User: The target is the serine aminopeptidase S33 domain-containing protein from Thauera sp. 27.

Target sequence: MGGALALKLAEAHQDKIEKIILVCPAIYPECAYGPAFGEPFRHAIAVPYGFMDSSSLLFLRRFSGAVLLIVGEYDGLRSSDFGREPGRSAGHVLINERRAYSAIPCEVIRAIEEAVPHGGLEKVILPDCDHGISTWLGSDETRQRWLAEQVVDFLEA

Starting minibinder: RVIVLDSSPFVFSPSGKIIPLKSDGYVVLIVPTKKGDLEIIPYRIKDSESIRESVEKLEELLQ

Co-folded model of the target and the binder:
């Protein structure tokens, strides 16, 4: 949800926004923006490839600032690799006998990478991390320091 | 010059240290101050809101 809000805010206030940091971001179908969070919202976002009509993708093509994309290694997985419908998230899966939660459709991540102009996007993959980034950070101060360095470097660039 | 951070589980301190938030569901604004350091303004996303409503509240923070 944060990614969808960040992109809509940046789209509306392009003259004030210099940089965007996206953490396991979602992009939603345009029809998802009216319903309150809950069952109507969940139904709207369940449509495979529904995010493709988002103005956020068009905005990213025009955005002159910098974008940092942070994604867990086990998030954004290809749904068809787990016997699931393309254009949706892979969901709860097993990787090497471990449970992981892949909440973001790989097509969303790919669409962001394709939309941002060449040289405007930096991508950081969090090793051994699924959609649960807070748990991944909370387990290890070395991870916190390492990620902070990536973000500070991006902000100062 | 405002930096918009989709930071559901954490926020940065002025010293660049990551400070974990109590829960997911934050968007963070990073705003330069008159002194030249960075002000960090977290916004908690509310379950009772739509995305449109949340954007409107975030826009008020940019004023």
């Amino acid at each position: 949800m944060g990614g969808a809000l960040a992109l809509k805010l940046a789209e509306a206030h392009q003259d004030k926004i210099e940089k965007i940091i996206l953490v396991c971001p979602a992009i939603y179908p345009e029809c998802a923006y009216g319903p309150a969070f809950g069952e109507p919202f969940r139904h709207a976002i369940a449509v495979p490839y529904g995010f493709m009509d988002s103005s956020s993708l068009l905005f990213l093509r025009r955005f002159s600032g910098a974008v940092l994309l942070i994604v867990g290694e086990y998030d954004g997985l290809r749904s068809s690799d787990f016997g699931r419908e393309p254009g949706r998230s892979a969901g709860h899966v097993l990787i090497n006998e471990r449970r992981a939660y892949s909440a973001i459709p790989c097509e969303v991540i790919r669409a962001i990478e394709e939309a941002v102009p060449h040289g405007g996007l930096e991508k950081v993959i969090l090793p051994d991390c699924d959609h649960g980034i807070s748990t991944w950070l909370g387990s290890d101060e070395t991870r916190q320091r390492w990620l902070a360095e990536q973000v500070v470097d991006f902000l100062e660039a | 010059r405002v930096i918009v951070l989709d930071s559901s589980p954490f926020v940065f301190s002025p010293s660049g240290k990551i400070i974990p938030l109590k829960s997911d569901g934050y968007v963070v604004l990073i705003v330069p101050t008159k002194k030249g350091d960075l002000e960090i303004i977290p916004y908690r996303i509310k379950d009772s809101e739509s995305i449109r409503e949340s954007v409107e509240k975030l826009e008020e923070l940019l004023q």

All structures and binding effects here are computed, not measured.

What happens when the first step gives the binder L29→R in strand 4 and D47→F in a loop?

Reply: Predicted affinity decreases. F47 gains contact with target M1 and F37, but R29 loses leucine's light touch on target L9. Binder V2 also loses its backbone hydrogen bonds to target K16 and E18, which may outweigh the gain.

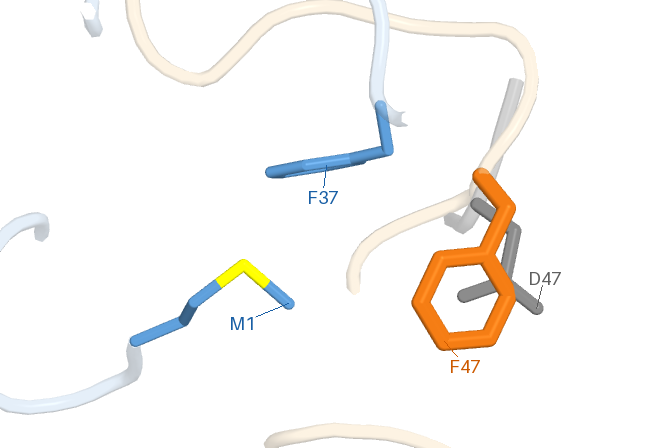
D47→F beside target M1 and F37, with the old side chain gray, the new one orange and target residues blue. These views use one predicted model apiece and draw its polar contacts as dashes; a bond that most other predictions lack is treated as absent in the text.

User: What about V4→F and S7→L in strand 1, with S54→M in the helix?

Reply: The design ranks far lower, and no reliable binding arrangement emerges. The original V4 nestles among target A6, L9 and I17, while S7 grazes target V23 and S54 meets target L5. All three replacements are larger, so crowding is plausible.

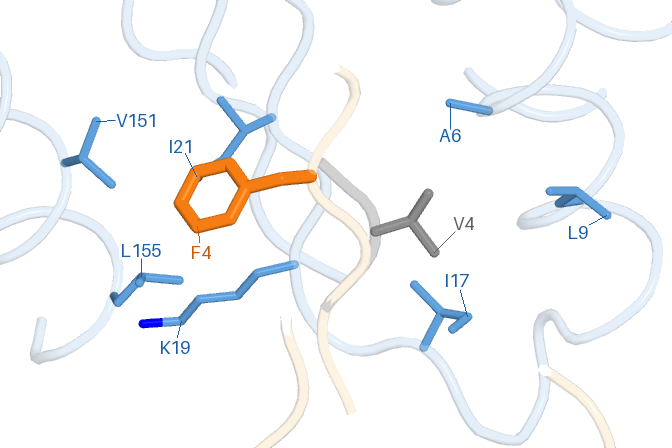
V4→F with target A6, L9, I17, K19 and I21.

User: And E59→M with L62→K, at the helix's end?

Reply: Predicted affinity decreases sharply, leaving the binder's placement uncertain. Methionine cannot reproduce E59's hydrogen bond to target H13, and lysine puts a charge where L62 covers target L9 and H13. Either could be responsible.

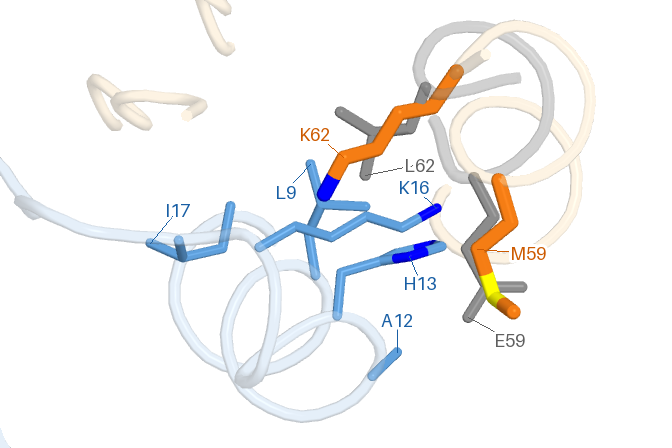
E59→M and L62→K near target L9, H13 and K16.

User: How does L5→V in strand 1 fare with the loop substitution G25→Q?

Reply: It ranks higher and becomes the best design so far. V5 has less contact with target I21 than leucine does, and Q25 only brushes target M1. Elsewhere, though, binder P9, P20 and L21 gain contacts with target V23, L137 and S134, respectively. Valine suits strands and may help the binder settle differently.

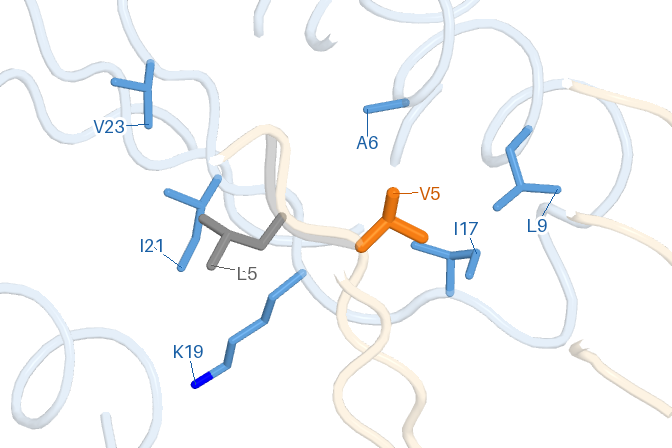
L5→V with target I21 and V23.

User: Building on that, what do I51→V and E59→Q do in the helix?

Reply: Predicted affinity decreases. The shorter V51 keeps target L5 and Y33 but no longer reaches Y28 or F41. Q59 touches target L9 and H13 without glutamate's hydrogen bond to the histidine. Both losses could matter.

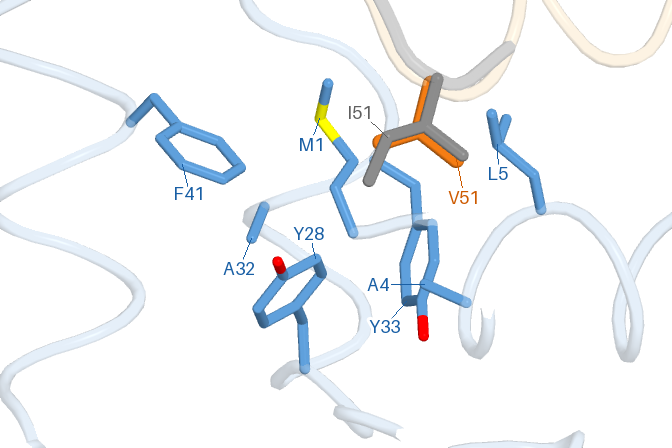
I51→V among target L5, Y28, Y33 and F41.

User: What about two loop substitutions, L21→F and E49→S?

Reply: The ranking is essentially unchanged, so neither is kept. Position 21 loses its backbone hydrogen bond to target S134, while position 49 gains one to target F37, perhaps an even trade.

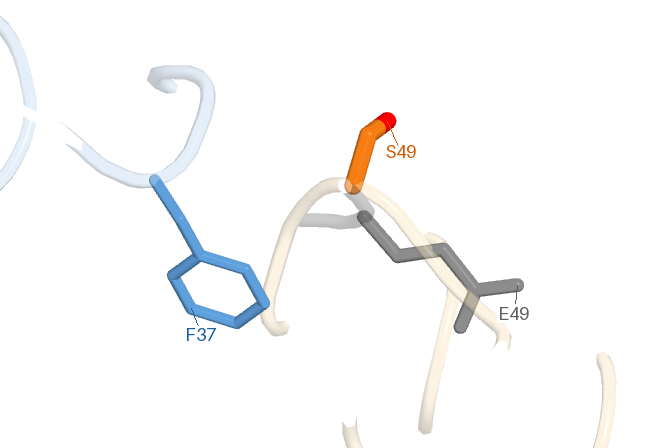
E49→S beside target F37.

User: Suppose we combine V2→I in strand 1, P9→F in the loop after it, and L62→Q.

Reply: That ranks much lower. I2 forms backbone hydrogen bonds with target K16 and E18, and F9 adds contacts with target H131 and S134. However, Q62 gives up leucine's close fit against target L9 and H13. Losing that hydrophobic cover may be costly, though the other substitutions could contribute.

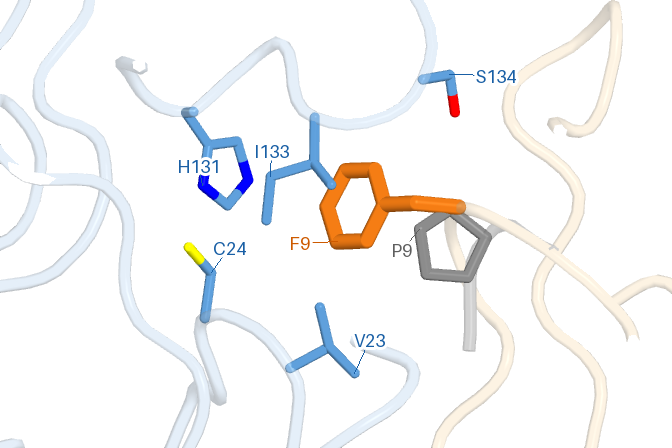
P9→F with target V23, H131, I133 and S134.

User: And F12→L in strand 2, I45→V in a loop, and L62→F?

Reply: Predicted affinity decreases. F62 preserves the contacts with target L9 and H13, but L12 only skims target V151, and V45 trades target M1 and L5 for F37. The two smaller side chains may fill their hydrophobic sites less well.

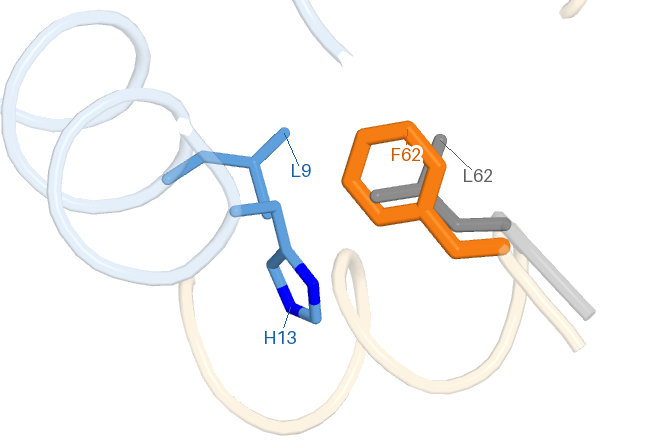
L62→F against target L9 and H13.

User: What if I18→R in strand 3 accompanies I51→V?

Reply: This pair ranks lower. I18 lies against target L147 and A148, a nonpolar patch poorly suited to a charge, and arginine leaves it for faint contacts with target E141, Q144 and R145. V51 again loses target Y28 and F41.

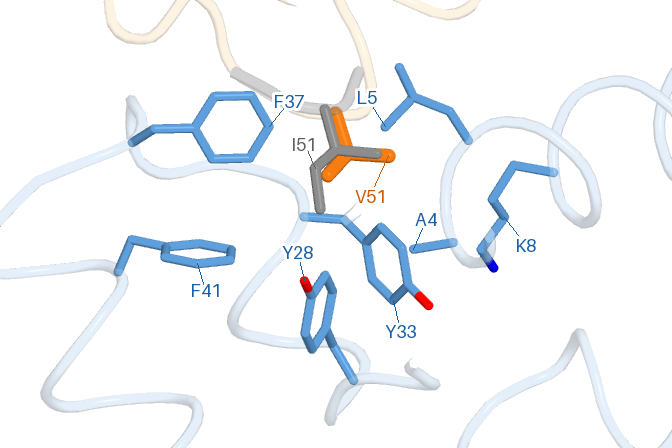
I51→V with target L5, Y28, Y33, F37 and F41.

User: How about P9→S and E49→L, both in loops?

Reply: Predicted affinity increases, and both carry forward. S9 gives up target V23, keeps I133 and gains a backbone hydrogen bond with S134, possibly because serine frees the loop from proline's constraint. F9 makes that bond too, so it is no guarantee of improvement. L49 only grazes target F37.

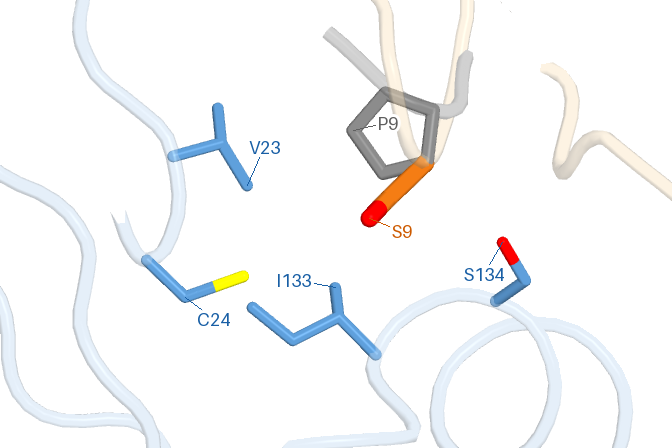
P9→S near target V23, I133 and S134.

User: What comes of V2→K in strand 1 and V55→L in the helix?

Reply: The design ranks lower. L55 extends valine's contact with target K8 to L5 and L9 as well. But K2 loses the backbone hydrogen bonds to target K16 and E18, and binder I3 moves from target K19 and L155 toward K16 and I17. The strand appears to slip.

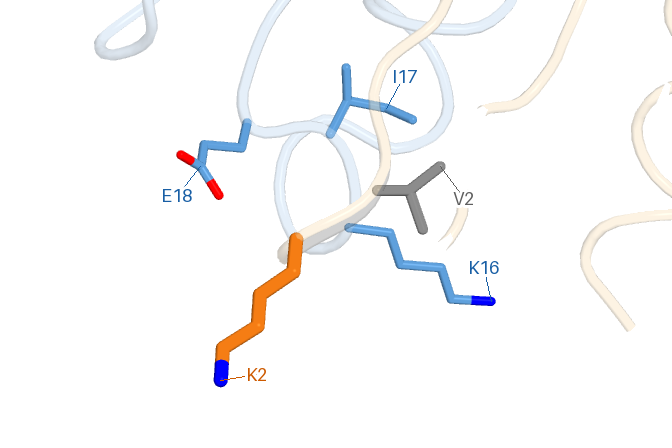
V2→K beside target K16, I17 and E18.

User: And V4→T with T33→D in strand 4?

Reply: Predicted affinity decreases. T4 keeps the backbone bonds to target K19 and I21, but loses L9 and I17 while picking up I20. Position 33 stays off the interface, so a likely cause is threonine's hydroxyl entering a hydrophobic site.

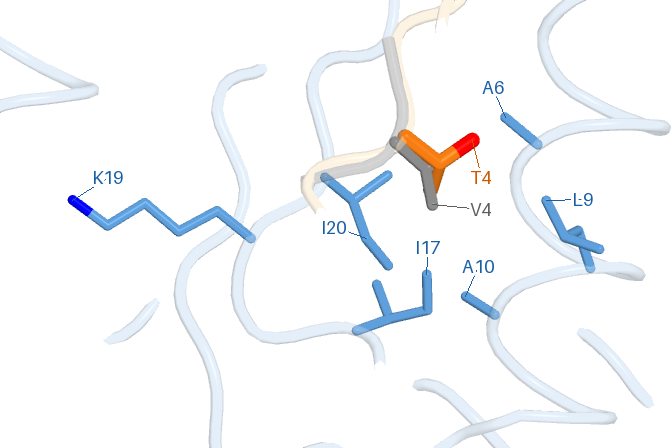
V4→T among target A6, L9, I17 and I20.

User: What about I3→V in strand 1, S13→T in strand 2 and R52→L in the helix?

Reply: Together they rank higher, giving a new best design so far. V3 retains target K19 and L155, and position 13 has no lasting contact either way. L52 keeps the backbone bond to target Y33 and now also rests against that residue, a plausible hydrophobic gain, though these substitutions are not tested separately.

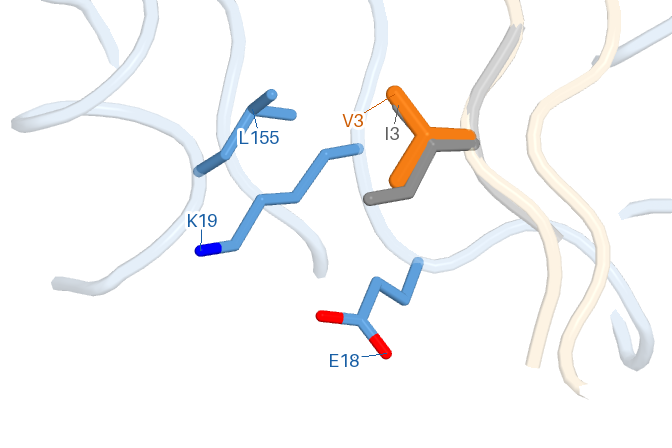
I3→V with target K19 and L155.

User: From there, what do R1→M at the N-terminus, D6→L in strand 1 and L52→F do?

Reply: Predicted affinity decreases steeply. M1 loses arginine's contact with target K16, and F52 adds one with target K8. The likeliest problem is at position 6: aspartate hydrogen-bonds to the backbone of target G3 and V23, which leucine's side chain cannot do.

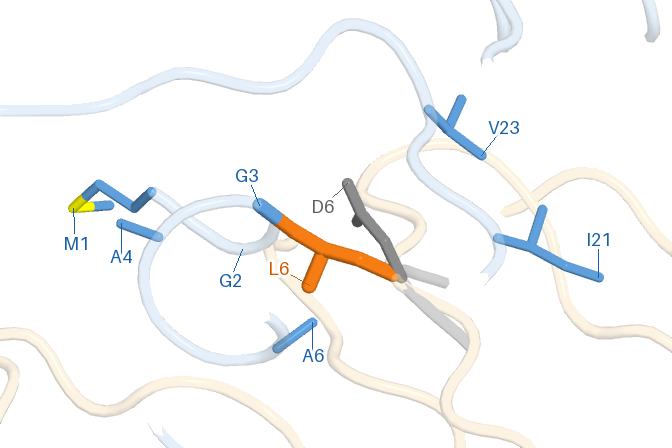
D6→L near target G2, G3, A6, I21 and V23.

User: And the loop substitutions I45→E and K46→R, together with L62→Q?

Reply: They rank far lower, with no dependable model of the complex. K46 only brushes target F37, but I45 covers target M1 and L5, and L62 covers target L9 and H13. Making both hydrophobic positions polar probably removes useful burial.

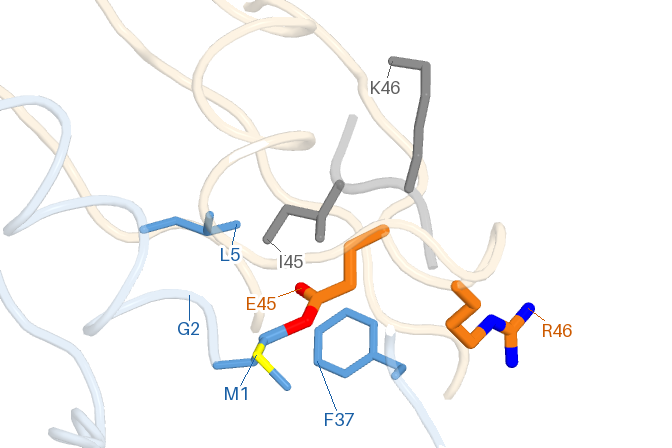
I45→E and K46→R near target M1, L5 and F37.

User: What if V55→L is paired with P14→K in a loop?

Reply: Predicted affinity increases, so both are kept. Position 14 stays clear of the target, while L55 firms up valine's faint contacts with target L5, K8 and L9. The longer side chain may bridge the helices better, which suggests V2→K is the liability in the earlier pairing.

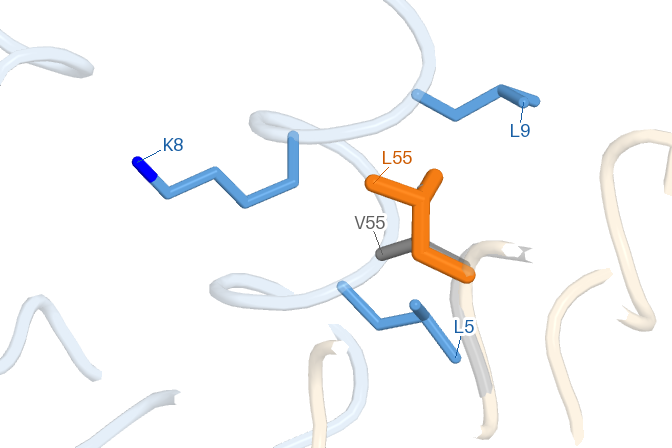
V55→L against target L5, K8 and L9.

User: How do V2→K and V4→T behave together?

Reply: The design ranks much lower. K2 gains a salt bridge to target E18 but loses its backbone bonds, which binder V3 takes over. T4 leaves target A6, L9 and I20, and touches K19, I21 and L155 instead. The strand seems to shift by one residue, and the salt bridge does not compensate.

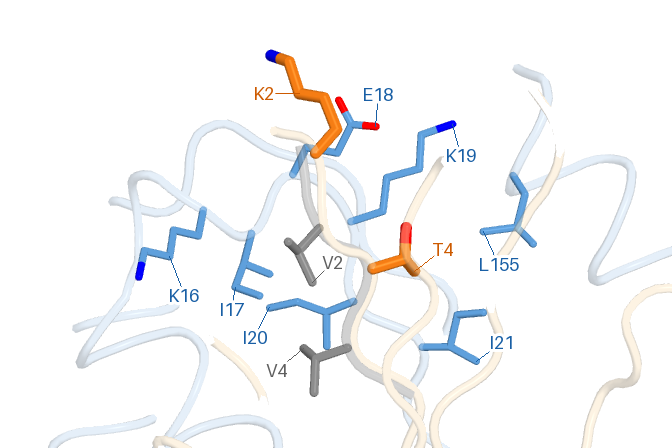
V4→T and V2→K along target K16, E18, K19, I21 and L155.

User: And I18→W with I51→L?

Reply: Predicted affinity decreases greatly. W18 adds target V151 to L147 and A148, and L51 adds target M1 and F41 to isoleucine's partners. These contacts do not explain the drop. The new shapes may strain the fit, as binder F10 and P20 lose target I70 and Q144, respectively.

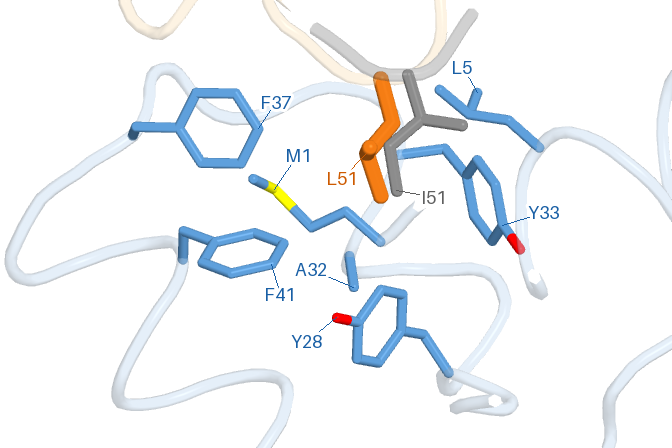
I51→L among target M1, L5, Y28, Y33, F37 and F41.

User: What about V2→K with R44→E in strand 5?

Reply: It ranks lower. Position 44 has no persistent target contact before or after. K2 keeps a backbone bond to target K16 but loses I17 and E18 to binder V3, again suggesting a displaced strand.

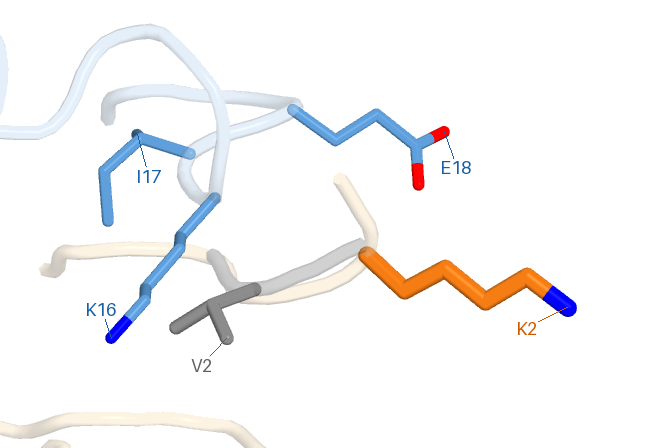
V2→K with target K16, I17 and E18.

User: Which design is best overall, and what does this target want?

Reply: The design from the P14→K and V55→L step ranks highest, far above the start, with a confidently predicted interface. It also carries I3→V, L5→V, P9→S, S13→T, G25→Q, E49→L and R52→L.

Final sequence: RVVVVDSSSFVFTKSGKIIPLKSDQYVVLIVPTKKGDLEIIPYRIKDSLSILESLEKLEELLQ

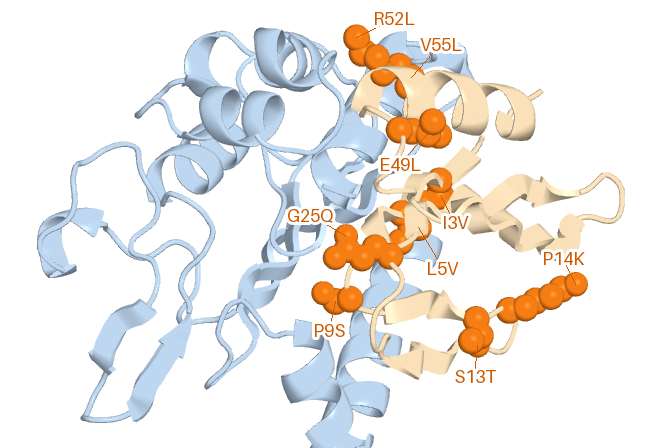
The final complex, with the target pale blue, the binder pale orange and side chains that differ from the start as orange spheres.

Every step combines substitutions, so individual preferences are inferences. The predictions favor a binder strand paired with target residues 16 to 23, with compact valines at binder positions 2 to 5 and D6 bonding to the target backbone. Beside it, binder F10, F12 and I18 cover the hydrophobic surface around target L137, L147 and V151, while S9 and L21 meet target S134.

In the binder's helix, they favor I51 and L52 against target Y33, leucines at 55 and 58 along target L5 and L9, and E59 and L62 at target H13.

Designs rank lower with lysine at binder position 2, threonine or phenylalanine at 4, leucine at 6, replacements for I18, I45 or I51, or polar residues at 62. Extra contacts alone are not enough: the predictions favor side chains that fit while keeping the strand pairing in place.